# Minibinder substitutions against a SET domain-containing protein

The target was a SET domain-containing protein from Hyphomicrobiales.

Target sequence: MMLVPTYLDKSAIHGIGIFASDFIPKGTRVWQFTPDFDQVFPDAALASLPAVQRDPILFYGYIEPGIDGIVLCCDNARHFNFSEDPNCGSGDHVLLGYISTFALRDIAAGEEMTYAVEEDADADRKLGLG

Starting binder: MTNLEQLRAARSLADAQRLLVRILRKYRGAYNFAIAYLRDAESVDDVVAAYRDIVRRYGDPEDPDDPFIFPGELQ

All structures and binding effects described here were computed, and none was tested by experiment.

## Step 1: R to W at position 28

Changing R to W at position 28, in binder helix 3, left predicted affinity about the same. The starting design had no reliably modeled binding mode. In the variant, W28 hydrogen-bonded to the backbone of target Y60 and lay against Y60, G61, Y62 and F82. These contacts brought no clear advantage, so the starting design remained the baseline.

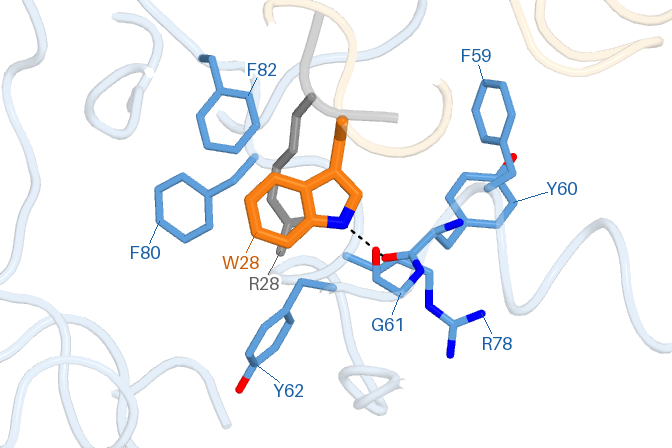
R to W at position 28, with the old side chain gray, the new one orange, and target residues including Y60, Y62 and F82 blue. In every panel, a dashed line is a polar contact in that particular model; only those that persist from model to model count as bonds in the text.

## Step 2: Y to H at position 27

The loop substitution Y to H at position 27 was predicted to be neutral and was not kept. Neither ring gave the binder a well-defined placement on the target.

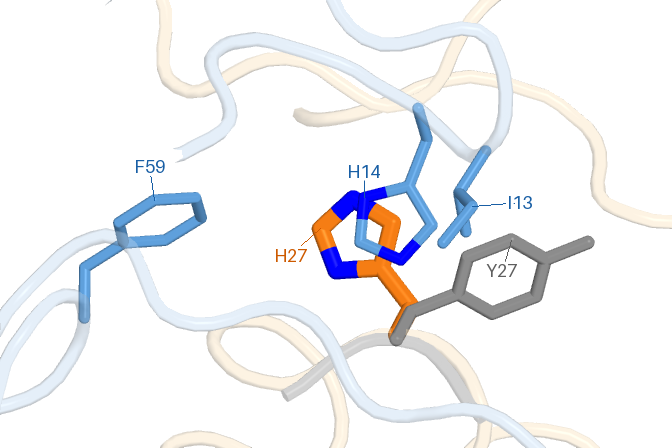
Y to H at position 27, with target I13, H14 and F59.

## Step 3: Y to E at position 58, F to Y at position 68

Predicted affinity barely moved with Y to E at position 58 (helix 4) and F to Y at position 68 (a loop). The binding mode stayed uncertain, and the baseline was unchanged.

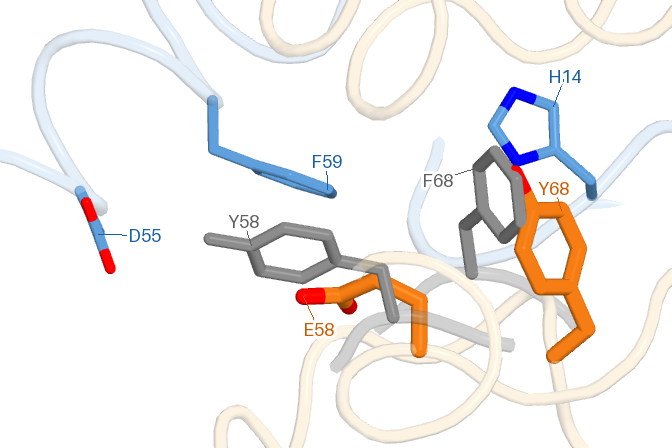
Y to E at position 58 and F to Y at position 68, with target H14, D55 and F59.

## Step 4: F to W at position 33

In helix 3, F to W at position 33 was predicted to be harmless but no help. The larger ring did not settle how the binder docked, and F33 stayed.

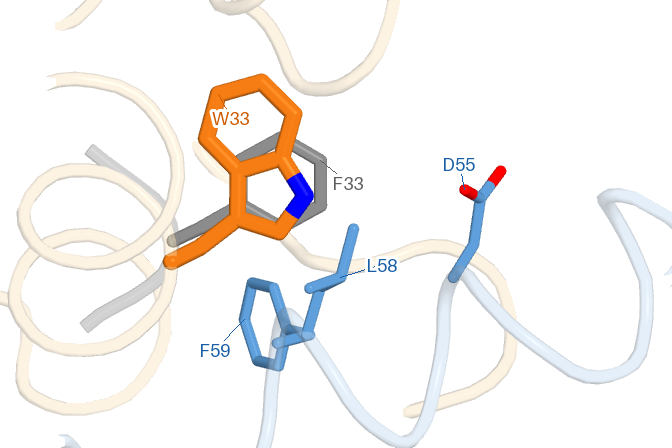
F to W at position 33, with target D55, L58 and F59.

## Step 5: V to W at position 21

V to W at position 21, in helix 2, made no appreciable difference to computed affinity. Neither version offered trustworthy contacts to compare, and valine was retained.

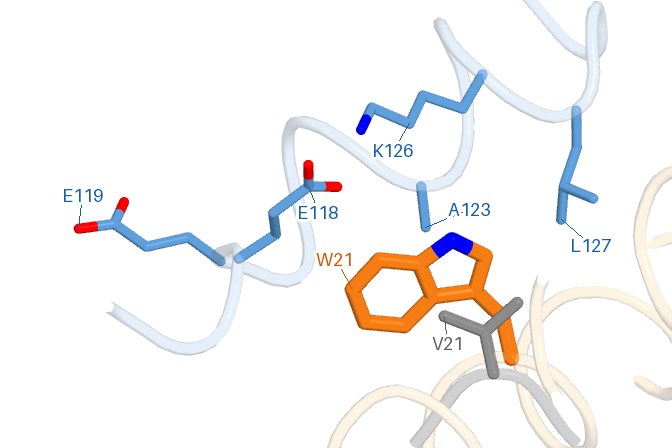
V to W at position 21, with target residues including A123, K126 and L127.

## Step 6: K to R at position 26, R to K at position 57

Together, K to R at position 26 (a loop) and R to K at position 57 (helix 4) were predicted to be advantageous. The binder now adopted a defined placement, in which K57 formed a salt bridge with target D55 and R26 grazed target H14, F82 and V117. Both substitutions preserved positive charge, and neither could be credited alone. The pair entered the baseline.

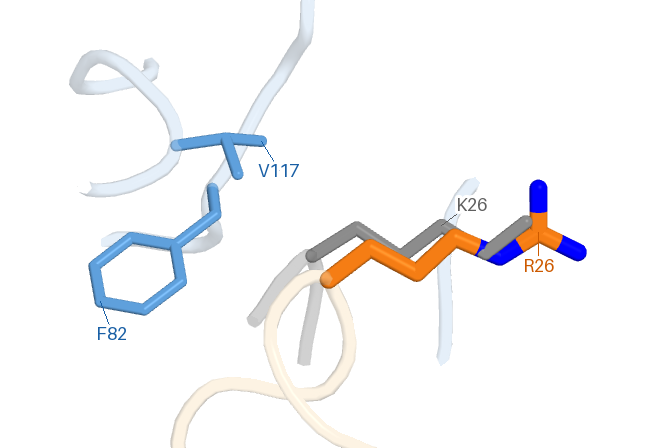
K to R at position 26, with target F82 and V117.

## Step 7: R to F at position 28

R to F at position 28 was predicted to be harmful and was dropped. Binder R28 had hydrogen-bonded to the backbone of target R78 and F80 and rested against H79 and F82, while its own backbone bonded to target H14. With phenylalanine, the docking became uncertain, plausibly because the ring could not donate hydrogen bonds as arginine did.

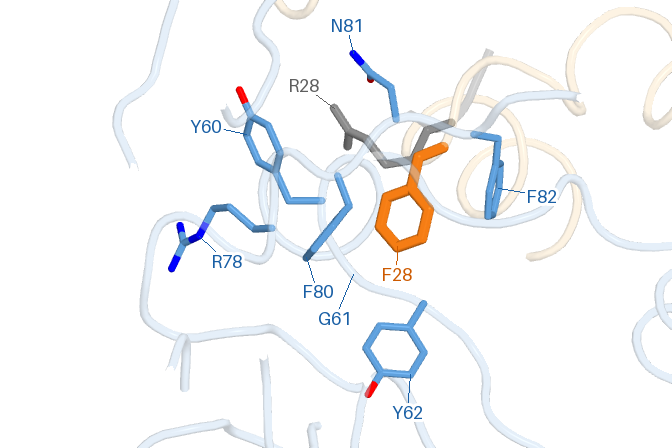
R to F at position 28, with target residues including Y60, R78, F80 and F82.

## Step 8: F to P at position 68

Predicted affinity increased greatly with F to P at position 68, which joined the baseline. The backbone of F68 had hydrogen-bonded to target H14, whereas P68 only brushed it, and binder R28 also lost its backbone bond to H14. The contacts therefore did not explain the gain. Proline restricts backbone motion and may have favored a loop shape suited to the target.

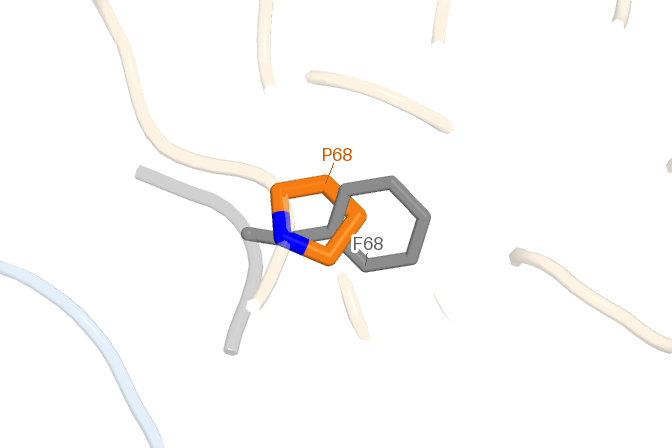
F to P at position 68, with no target residue near enough to be drawn.

## Step 9: Q to K at position 17

Q to K at position 17, in helix 2, was predicted to be helpful and was carried forward. Q17 had packed against target L129, while K17 made only glancing contact with L127 and L129, so better packing was not an evident cause. Added positive charge may have suited a target region that includes D120 and D124, although K17 formed no salt bridge.

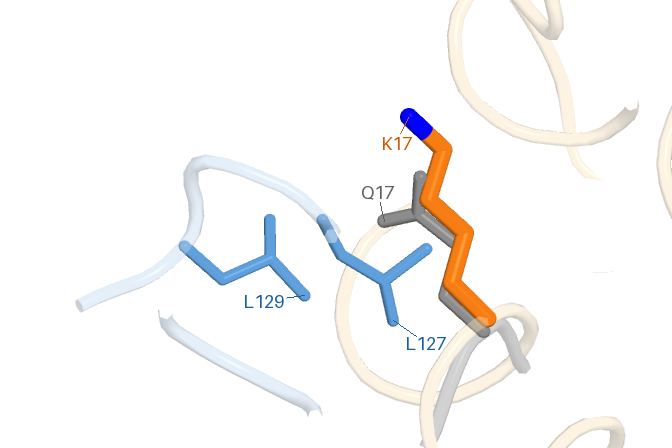
Q to K at position 17, with target L127 and L129.

## Step 10: D to A at position 15, K to R at position 57

Combining D to A at position 15 with K to R at position 57 was predicted to be tolerated, without improving on the baseline. Position 15, in helix 2, had no persistent target contact in either form. R57 made the same salt bridge to target D55 as K57, suggesting that either positive side chain could serve. Neither substitution was kept.

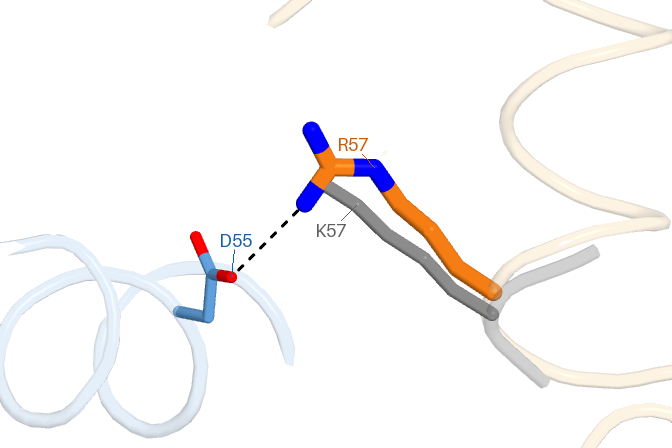
K to R at position 57, with target D55.

## Step 11: R to K at position 26

Reverting R to K at position 26 was predicted to be harmless. R26 had only skimmed target H14, and K26 hydrogen-bonded to it through the binder backbone. The choice between these side chains appeared to matter little in this background, and the baseline kept R26.

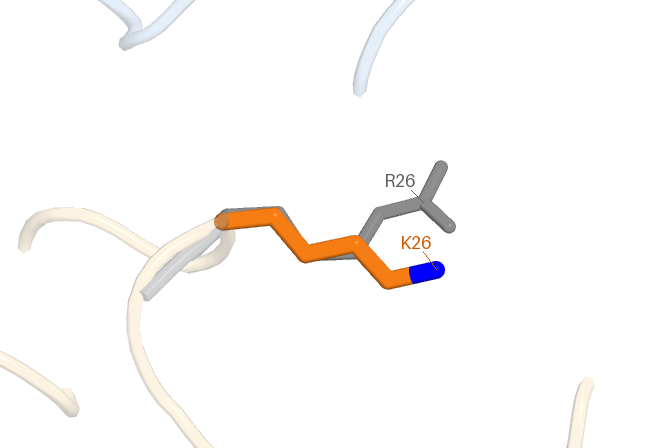
R to K at position 26, with no target residue within drawing distance.

## Step 12: R to E at position 28, E to M at position 73

R to E at position 28 with E to M at position 73 was predicted to be severely damaging. R28 had bonded to the backbone of target Y60, R78 and F80, and loop residue E73 had leaned on target I16 and hydrogen-bonded to Y60. The variant had no dependable binding mode and was discarded. Glutamate cannot donate hydrogen bonds to backbone carbonyls, and methionine is a poor acceptor, so either substitution could have been responsible.

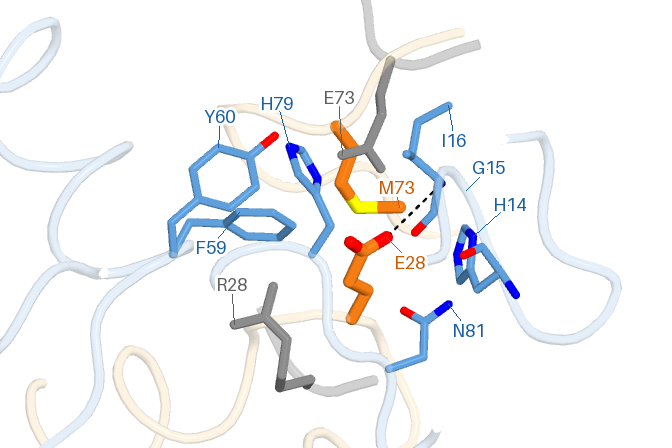
R to E at position 28 and E to M at position 73, with target residues including I16, Y60 and H79.

## Step 13: Y to F at position 58

With Y to F at position 58, predicted affinity increased, giving a new baseline. Both rings packed against target F59, so the hydroxyl was probably unhelpful beside this nonpolar partner. Elsewhere, binder R28 gained packing with target F80 but lost its bond to the Y60 backbone, and binder K57 gained packing with target D55.

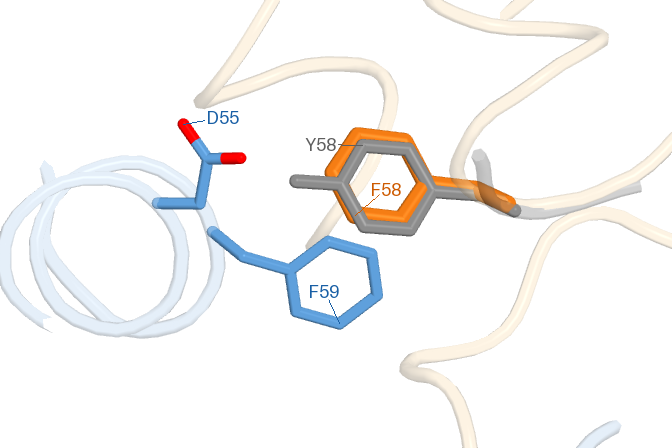
Y to F at position 58, with target D55 and F59.

## Step 14: K to V at position 17

Predicted affinity decreased sharply with K to V at position 17, and lysine stayed. K17 had only lightly touched target L127 and L129, too little to explain why the variant lost its defined placement. Valine's poor helix propensity or the missing charge may have contributed.

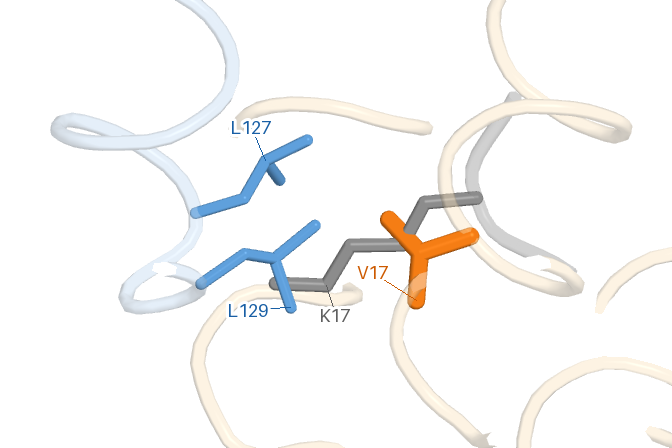
K to V at position 17, with target L127 and L129.

## Step 15: K to R at position 17, I to F at position 35

The pair K to R at position 17 and I to F at position 35 was predicted to be very harmful and was rejected. K17 had made marginal contacts, whereas I35, in helix 3, had nestled among target I63, A123, K126 and L127. The variant could not be placed reliably. A phenyl ring may have overfilled that space, but an effect of R17 could not be excluded.

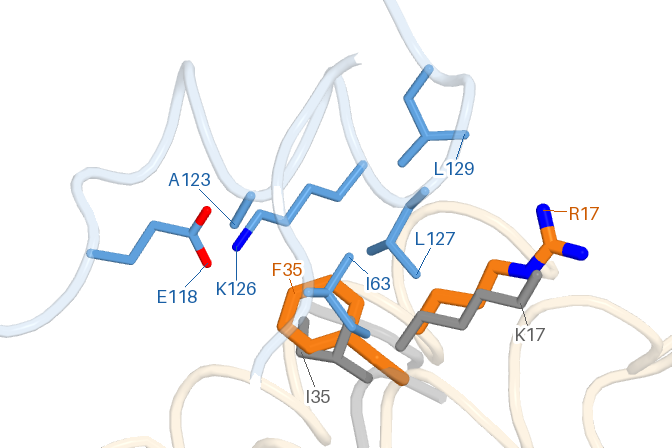
K to R at position 17 and I to F at position 35, with target residues including I63, A123, L127 and L129.

## Step 16: A to V at position 14

In helix 2, A to V at position 14 was predicted to be tolerated, with no net gain. Both side chains sat against target L129, though in the variant binder R18 stopped packing against target D124 and L129. The baseline retained alanine.

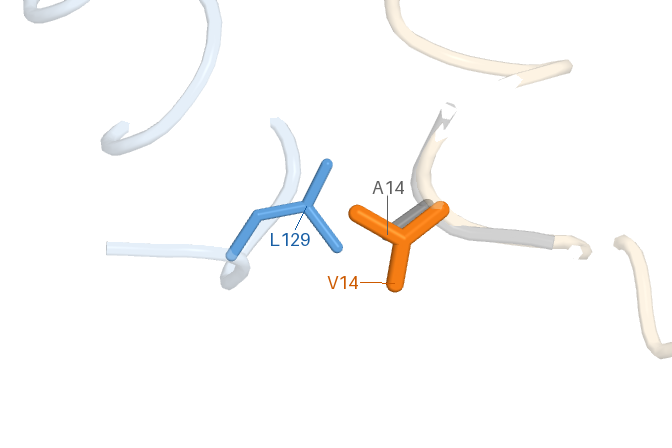
A to V at position 14, with target L129.

## Step 17: L to A at position 38

L to A at position 38, in helix 3, was predicted to be highly damaging and was not adopted. L38 had packed against target L127, which alanine scarcely reached, and the binder shifted. Its R22 lost a salt bridge to target D120, and its R18 and R28 lost packing with target D124 and F80, respectively. New contacts, including a salt bridge from binder R26 to target E84, did not compensate. Leucine's bulk probably helped hold the binder in register.

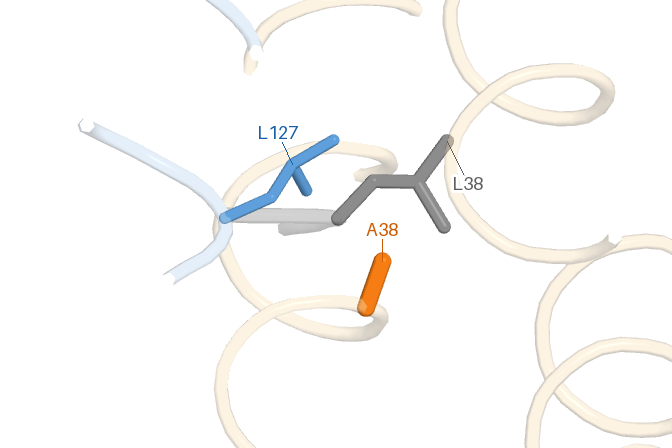
L to A at position 38, with target L127.

## Step 18: R to P at position 18

A large decrease in predicted affinity followed R to P at position 18, so the baseline stood. R18 had formed a salt bridge with target D124 and packed against D124 and L129, while the variant had no clear binding mode. Proline removed the charge and likely also distorted helix 2.

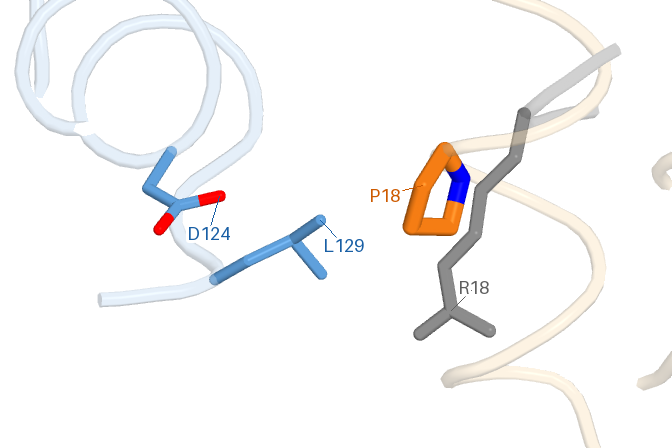
R to P at position 18, with target D124 and L129.

## Step 19: Y to N at position 27, I to W at position 69

Two loop substitutions, Y to N at position 27 and I to W at position 69, were predicted to be damaging together and were dropped. N27 kept the packing against target H14 and added a hydrogen bond to it. I69 had grazed target H14, G15 and F59, but W69 made no lasting contact. Binder F33 and L74 also lost packing with target F59 and G15, respectively. These losses may have outweighed the new bond and a new salt bridge from binder R26 to target E84.

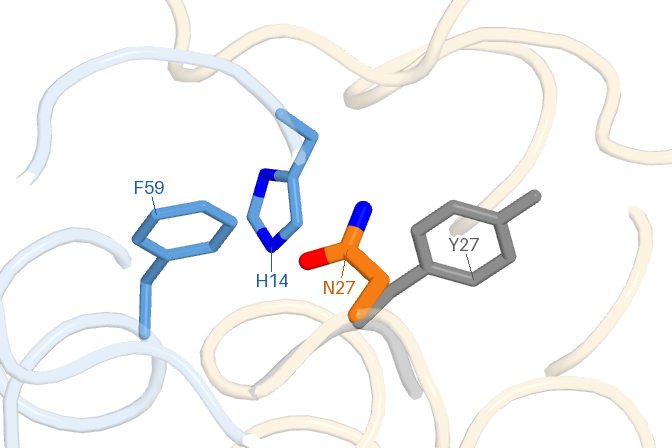
Y to N at position 27, with target H14 and F59.

## The best design

The baseline from step 13 was the best design overall, with predicted binding far better than the start. It carried K17, R26, K57, F58 and P68.

Final binder: MTNLEQLRAARSLADAKRLLVRILRRYRGAYNFAIAYLRDAESVDDVVAAYRDIVRKFGDPEDPDDPPIFPGELQ

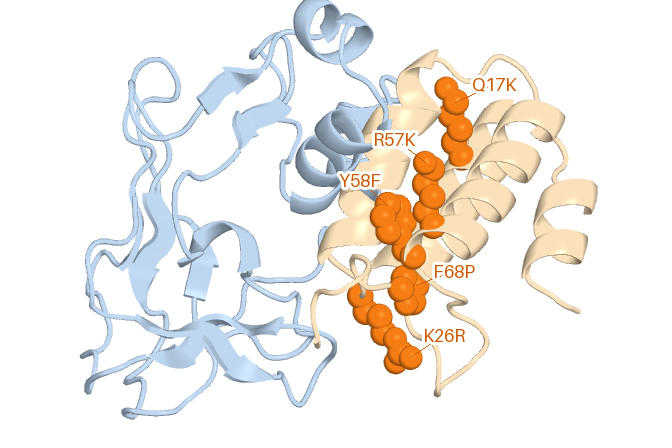
The final complex, with the target pale blue, the binder pale orange, and side chains that differ from the start as orange spheres.

## What the predictions favored

The predictions favored arginine at binder position 28, donating hydrogen bonds to the backbone of target R78 and F80. Nearby, binder Y31 bonded to target E118, and binder N32 to the backbone of target G61.

Two nonpolar patches also carried the modeled interface. Aliphatic binder residues A14, V21, I35 and L38 covered the area around target L127 and L129, and aromatic binder residues F33, F58 and F70 gathered around target F59.

Target acids were met by positive binder side chains: D124 by R18, D120 by R22 and R25, D43 by R39, and D55 by lysine or arginine at position 57. Lysine at binder position 17 and proline at loop position 68 were favored despite little direct contact.

The predictions argued against phenylalanine at binder position 28, shortening L38, and putting valine at 17 or proline at 18 in helix 2. Glutamate at 28 with methionine at 73, arginine at 17 with phenylalanine at 35, and asparagine at 27 with tryptophan at 69 were also disfavored, though they were tested only as pairs.